The starting design is an antibody Fv that sits against a helix of an Smr domain-containing protein from Ignavibacteriota.

Target: MHNYIYTLDIAHPPVSSDEAEVIMQVEVRKIRNSSSLRVLKIIHGYGSGGRGGTLKTTIRNWLFENRSSFRCMIDGEQANIYNEDIQQMLRECGHNADTDLRSPNRGITIVWVK

Starting design: VH: QVQLQQSGPELVRPGASVKMSCKASGYTGTYAFRHWVKQRPGQALEWIGMILLIYDESTLNQKFRGKATLNVDKSSNTAYMQLSSLTSEDSAVYYCARLADWDFYWGQGTTLTVSS VL: DIQMTQSPASLSASVGETVTITCRASENIDDELTWYQQKQGKSPQLLVYNADNLEEGVPSRFSGSGSGTQFSLKINSLQPEDFGGYFCQHHHSLPYTFGGGTKLEVK

Binder residues carry H: (heavy) or L: (light) and are numbered sequentially along each chain; unprefixed residues are the target's. Along the helix, H:Tyr31, H:Phe33, H:Met50, H:Leu52 and H:Tyr55 cover Val22, Ile23 and Val26. Both tyrosines hydrogen-bond to Glu27, H:His35 and H:Arg98 engage Glu19, and L:Tyr96 meets Asp18. All structures and outcomes here are computed predictions, untested by experiment.

## Variant 1

What happens with H:tyrosine 55 to methionine and H:threonine 59 to glutamine, both in CDR-H2?

Prediction: Computed binding goes down sharply, and the antibody cannot be placed reliably. Losing the H:Tyr55 ring from Val26, Glu27 and Lys30 is the likelier cause, since H:Thr59 only grazes Val22. The starting design remains the parent sequence.

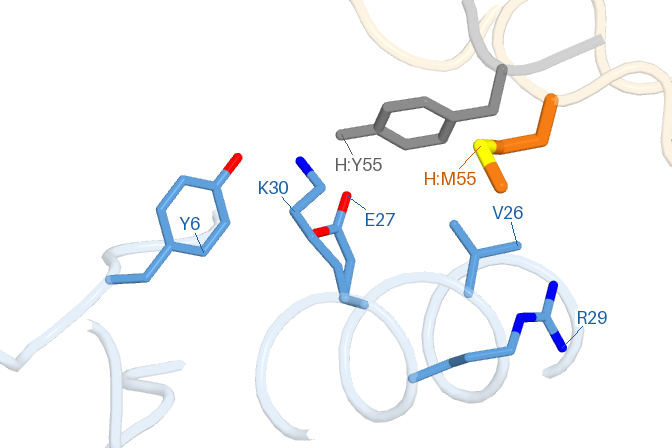
H:tyrosine 55 to methionine near Val26, Glu27 and Lys30, with the old side chain gray, the new one orange and target residues blue. In every panel, a dashed line is a polar contact in that particular model; the text follows the consensus of the predictions, so the two can differ.

## Variant 2

How do H:glycine 29 to proline, H:aspartate 56 to glutamate and L:histidine 91 to serine fare?

Prediction: The variant is predicted to bind more tightly and becomes the parent sequence. H:Pro29 rests against Pro13, which glycine hardly reaches, and may stiffen CDR-H1. The other mutations add no contacts, though they may contribute. H:Arg98 loses its salt bridge to Glu19.

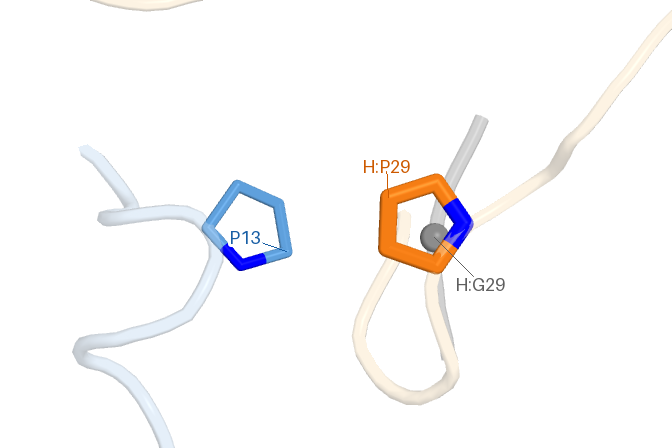
H:glycine 29 to proline beside Pro13.

## Variant 3

What follows from H:histidine 35 to leucine and L:tyrosine 49 to serine?

Prediction: This pair is far inferior by the score and yields no dependable pose. Leucine cannot replace the CDR-H1 histidine's hydrogen bond to Glu19, which may leave that carboxylate poorly satisfied. L:Tyr49, in the framework, has no stable target contact but could matter indirectly.

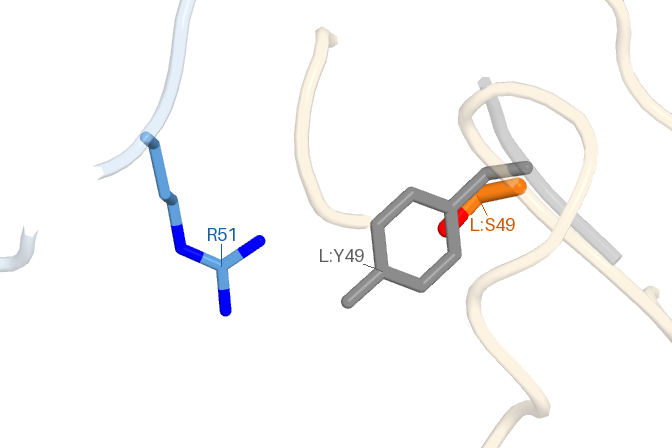
L:tyrosine 49 to serine near Arg51, overlaid on the parent sequence's pose.

## Variant 4

What is the effect of H:tyrosine 31 to phenylalanine, H:phenylalanine 33 to tyrosine and H:leucine 99 to glycine?

Prediction: Computed binding drops steeply, with no trustworthy placement. H:Phe31 lacks the hydroxyl for bonding to Tyr6 and Glu27, H:Tyr33 adds one near nonpolar Val22 and Ile23, and H:Gly99 has no side chain to set against Glu19. Any of these could be responsible.

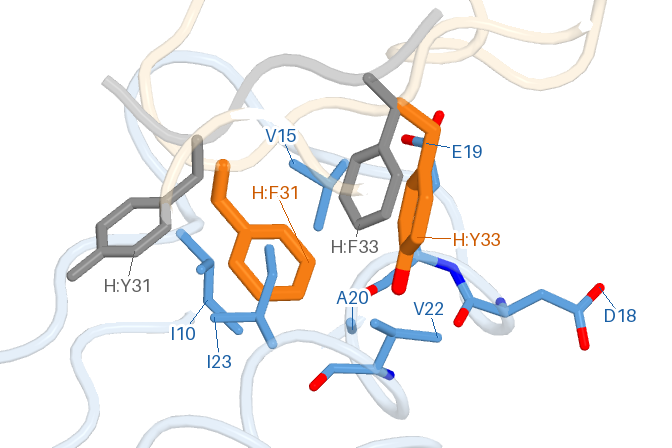
H:tyrosine 31 to phenylalanine and H:phenylalanine 33 to tyrosine near Glu19, Val22 and Ile23, overlaid on the parent sequence's pose.

## Variant 5

Where do H:tyrosine 55 to phenylalanine, L:serine 91 to leucine and L:tyrosine 96 to methionine lead?

Prediction: The variant is predicted to bind much more weakly, and its pose shifts. H:Phe55 keeps the ring's packing without the hydrogen bond to Glu27, while L:Met96 lets go of Asp18 and L:Leu91 only brushes it. These acidic residues probably need polar partners.

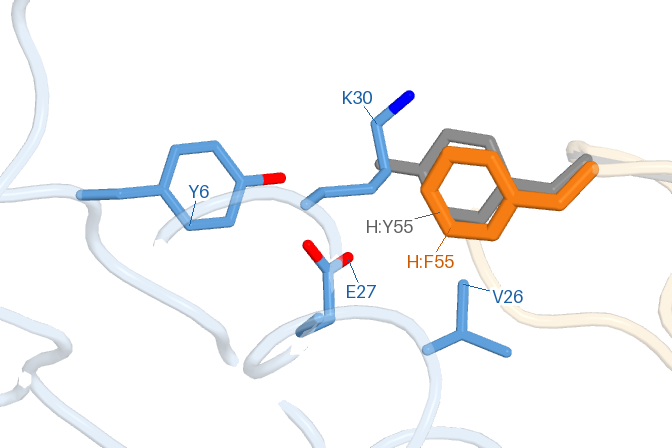
H:tyrosine 55 to phenylalanine beside Val26, Glu27 and Lys30.

## Variant 6

What comes of H:threonine 30 to lysine and L:tyrosine 96 to arginine?

Prediction: Computed binding goes up, and both mutations carry forward. Where tyrosine engages only Asp18, L:Arg96 in CDR-L3 forms salt bridges with Asp18 and Glu19 and hydrogen-bonds to Ser16. Its positive charge plausibly suits this acidic patch. H:Lys30 gains a hydrogen bond to Tyr6; elsewhere, H:Asp101 pairs with Arg51 and L:Glu32 bonds to the Ser17 backbone.

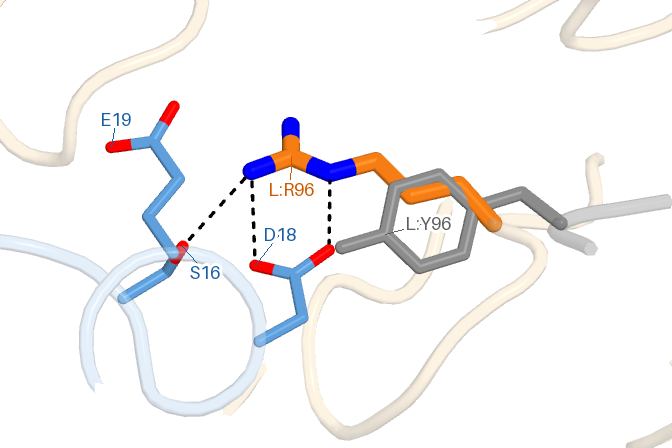
L:tyrosine 96 to arginine with Ser16, Asp18 and Glu19.

## Variant 7

How does the design respond to L:aspartate 30 to methionine and L:glutamate 55 to glycine?

Prediction: The result is superior by the score and becomes the parent sequence. L:Met30 in CDR-L1 lies against Thr54 and Thr57, whereas aspartate merely skims Thr54. This added packing is the likelier explanation, as neither L:Glu55 nor L:Gly55 steadily touches the target.

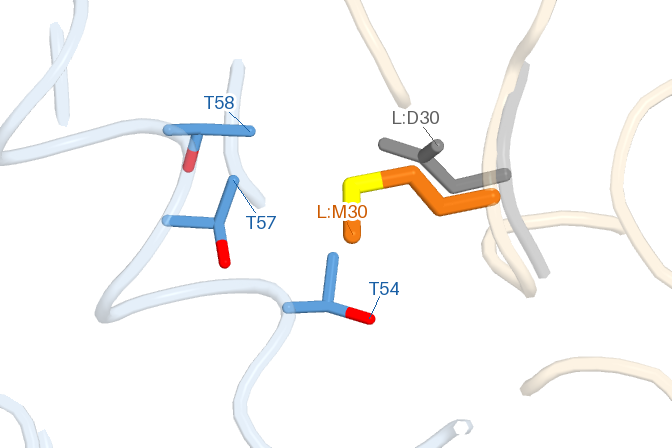
L:aspartate 30 to methionine near Thr54, Thr57 and Thr58.

## Variant 8

What do H:tyrosine 31 to lysine, H:tryptophan 102 to lysine and L:arginine 96 to histidine do?

Prediction: Computed binding goes down. H:Lys31 still touches Leu8 and Ile23 but gives up the bonds to Tyr6 and Glu27. L:His96 keeps a hydrogen bond to Asp18 without either salt bridge, and H:Lys102 leaves Pro13 and Pro14. This variant cannot separate those losses.

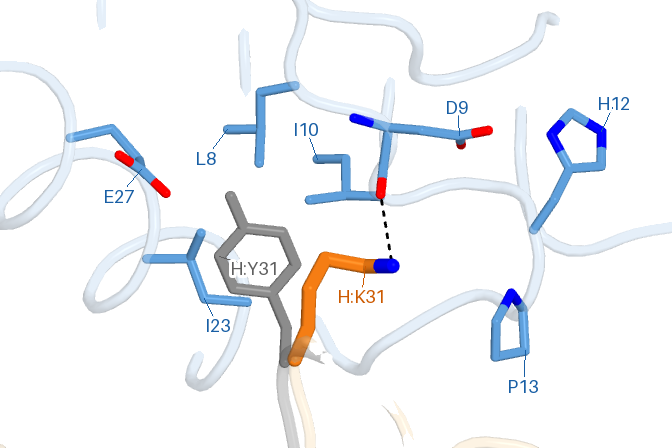
H:tyrosine 31 to lysine among Leu8, Ile23 and Glu27.

## Variant 9

What if H:alanine 100 to glycine accompanies two reversions, L:serine 91 to histidine and L:arginine 96 to tyrosine?

Prediction: Much weaker binding is predicted. L:Tyr96 hydrogen-bonds to Asp18 but cannot form salt bridges, and the backbone bond between L:Ser91 and Asp18 disappears. L:Met30 also comes away from its threonines. With H:Gly100 making no stable contact, the CDR-L3 mutations seem the likelier cause.

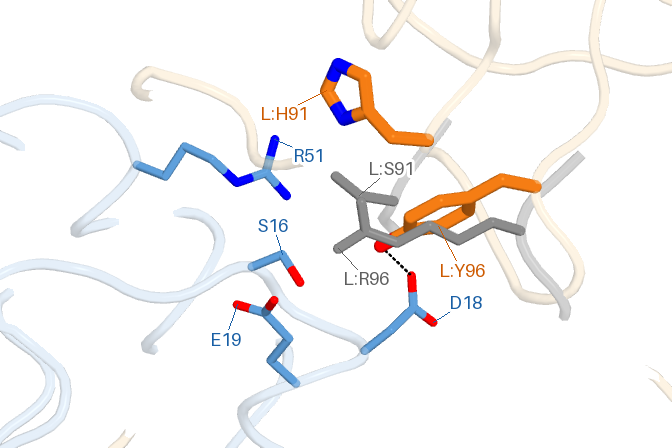
L:arginine 96 to tyrosine and L:serine 91 to histidine near Asp18, Glu19 and Arg51.

## Variant 10

How do H:tyrosine 31 to proline and H:leucine 52 to glutamate compare with the parent sequence?

Prediction: The pair is inferior by the score. H:Pro31 touches Val15 and Ile23 but offers no hydrogen bond to Tyr6 or Glu27. H:Glu52 loses leucine's contact with Ile23, as might be expected of a charge facing a nonpolar surface.

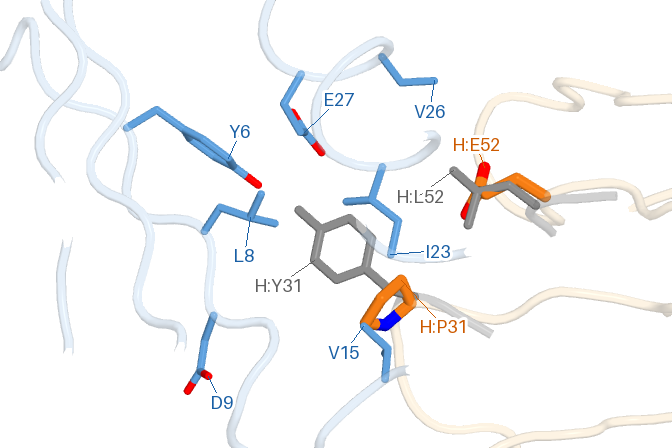
H:tyrosine 31 to proline and H:leucine 52 to glutamate around Tyr6, Val15, Ile23 and Glu27.

## Variant 11

What results from H:leucine 52 to tryptophan and L:alanine 51 to leucine?

Prediction: The variant is predicted to bind more weakly. H:Trp52 reaches Val26 as well as Ile23, yet H:Tyr31 loses its hydrogen bonds and H:Pro29 leaves Pro13. The bulky ring may displace neighboring CDR-H1. L:Leu51, like the alanine, has no lasting target contact.

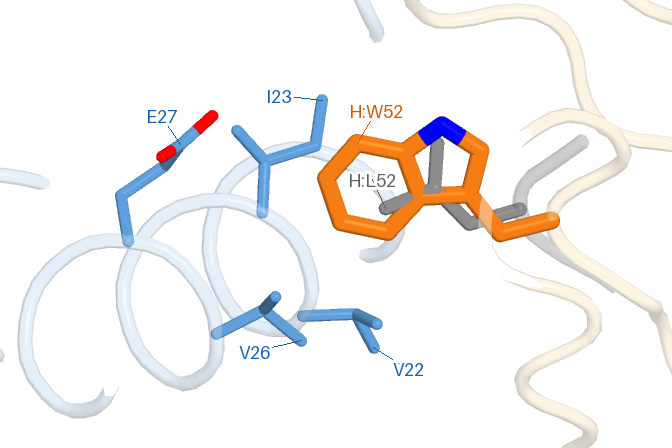
H:leucine 52 to tryptophan beside Val22, Ile23 and Val26.

## Variant 12

What happens with H:lysine 30 to glutamate, L:aspartate 52 to glycine and L:leucine 94 to glycine?

Prediction: Computed binding is about level, and the parent sequence stays. The H:Lys30 bond to Tyr6 and the L:Leu94 packing against Asp18 both fade, so they appear dispensable; L:Gly52 stays clear of the target. This points toward L:Arg96 as the main contributor in variant 6.

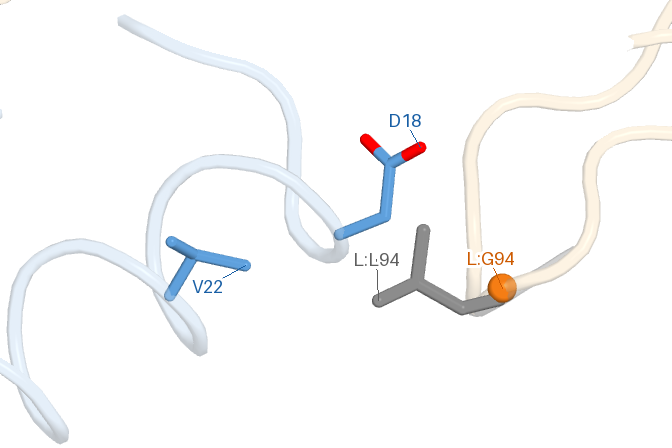
L:leucine 94 to glycine near Asp18 and Val22.

## Variant 13

How does CDR-H2 take H:leucine 52 to asparagine and H:tyrosine 55 to aspartate?

Prediction: Computed binding falls. H:Asn52 loses Ile23, H:Asp55 scarcely reaches Val26, and the H:Tyr31 hydrogen bonds go too. Short polar side chains probably cover this nonpolar stretch poorly, and aspartate may repel Glu27.

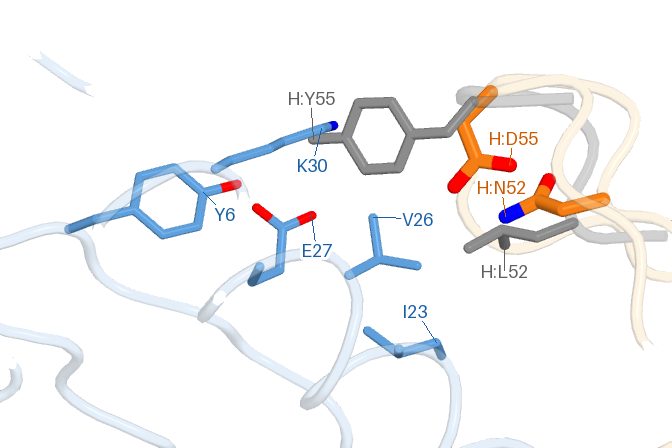
H:tyrosine 55 to aspartate and H:leucine 52 to asparagine facing Ile23, Val26 and Glu27.

## Variant 14

What follows from H:tyrosine 55 to serine, L:glutamate 32 to threonine and L:histidine 92 to tyrosine?

Prediction: By the score, this variant is inferior. H:Ser55 retains only Val26, and L:Thr32 in CDR-L1 loses glutamate's hydrogen bonds to Ser17. Both replacements may simply be too short. L:Tyr92 stays as marginal to the interface as the histidine.

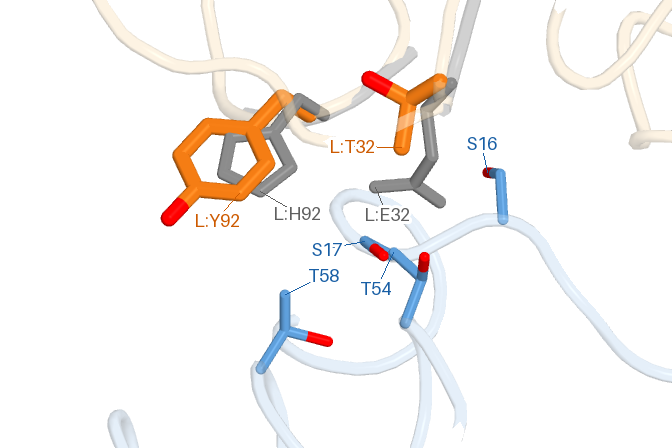
L:glutamate 32 to threonine and L:histidine 92 to tyrosine near Ser17, Thr54 and Thr58.

## Variant 15

What is the effect of H:phenylalanine 33 to leucine and H:tyrosine 55 to leucine?

Prediction: The design is predicted to bind far more weakly. H:Leu33 keeps Glu19 but loses Val22 and Ile23, while H:Leu55 keeps Val26 and Lys30 but loses Glu27. Hydrophobicity alone seems insufficient without the rings' reach and the tyrosine hydroxyl.

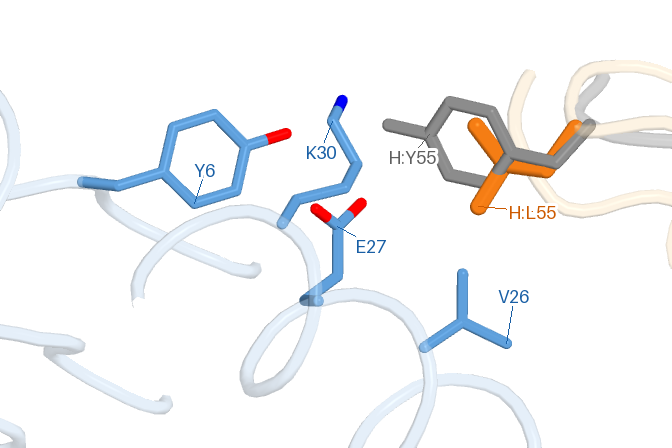
H:tyrosine 55 to leucine beside Val26, Glu27 and Lys30.

## Variant 16

How do H:tryptophan 102 to lysine and L:aspartate 52 to asparagine fare?

Prediction: Computed binding is essentially unchanged, so the parent sequence is kept. The CDR-H3 tryptophan's contacts with Pro13 and Pro14 vanish, and L:Asn52 adds none. That packing seems optional, suggesting that variant 8 suffers mainly from its other mutations.

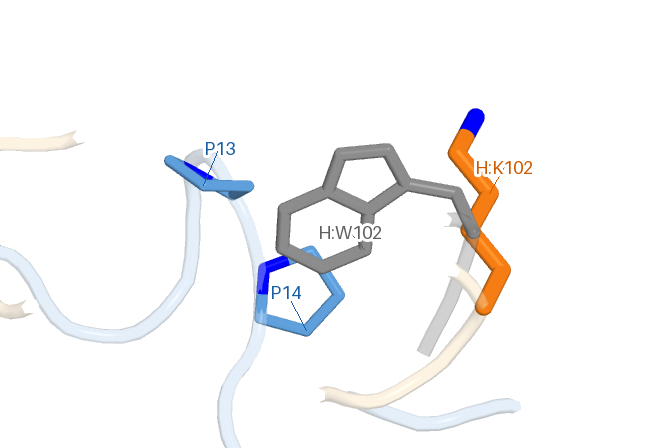
H:tryptophan 102 to lysine near Pro13 and Pro14.

## What the target wants

The best design is variant 7, which also carries the mutations of variants 2 and 6 and is predicted to bind far more tightly than the start, with a confidently modelled interface.

Final design: VH: QVQLQQSGPELVRPGASVKMSCKASGYTPKYAFRHWVKQRPGQALEWIGMILLIYEESTLNQKFRGKATLNVDKSSNTAYMQLSSLTSEDSAVYYCARLADWDFYWGQGTTLTVSS VL: DIQMTQSPASLSASVGETVTITCRASENIMDELTWYQQKQGKSPQLLVYNADNLGEGVPSRFSGSGSGTQFSLKINSLQPEDFGGYFCQHSHSLPRTFGGGTKLEVK

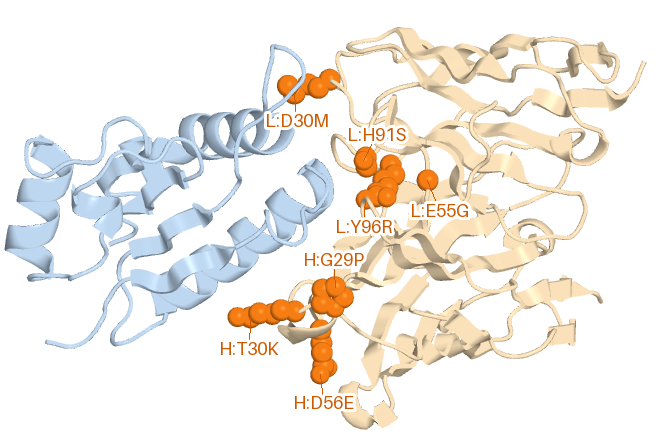
The final complex, with the target pale blue, the binder pale orange and side chains that differ from the start as orange spheres.

Because every variant combines mutations, individual roles are inferred. The predictions favor aromatic cover along the target helix: H:Tyr31 and H:Tyr55, whose hydroxyls can reach Glu27, and H:Phe33 over Val22 and Ile23, beside a medium-sized nonpolar H:Leu52. At Asp18 and Glu19 they favor positive charge and hydrogen bonding, supplied by L:Arg96, H:His35 and the backbone of L:Ser91. Around the edge, they favor H:Pro29 against Pro13, L:Met30 against Thr54 and Thr57, and L:Glu32 bonding to Ser17.

H:Lys30, H:Trp102 and L:Leu94 appear to tolerate the replacements tried. The predictions disfavor shrinking the central aromatics, removing their hydroxyls, replacing H:Leu52 with something polar or bulky, and depriving the acidic patch of its partners.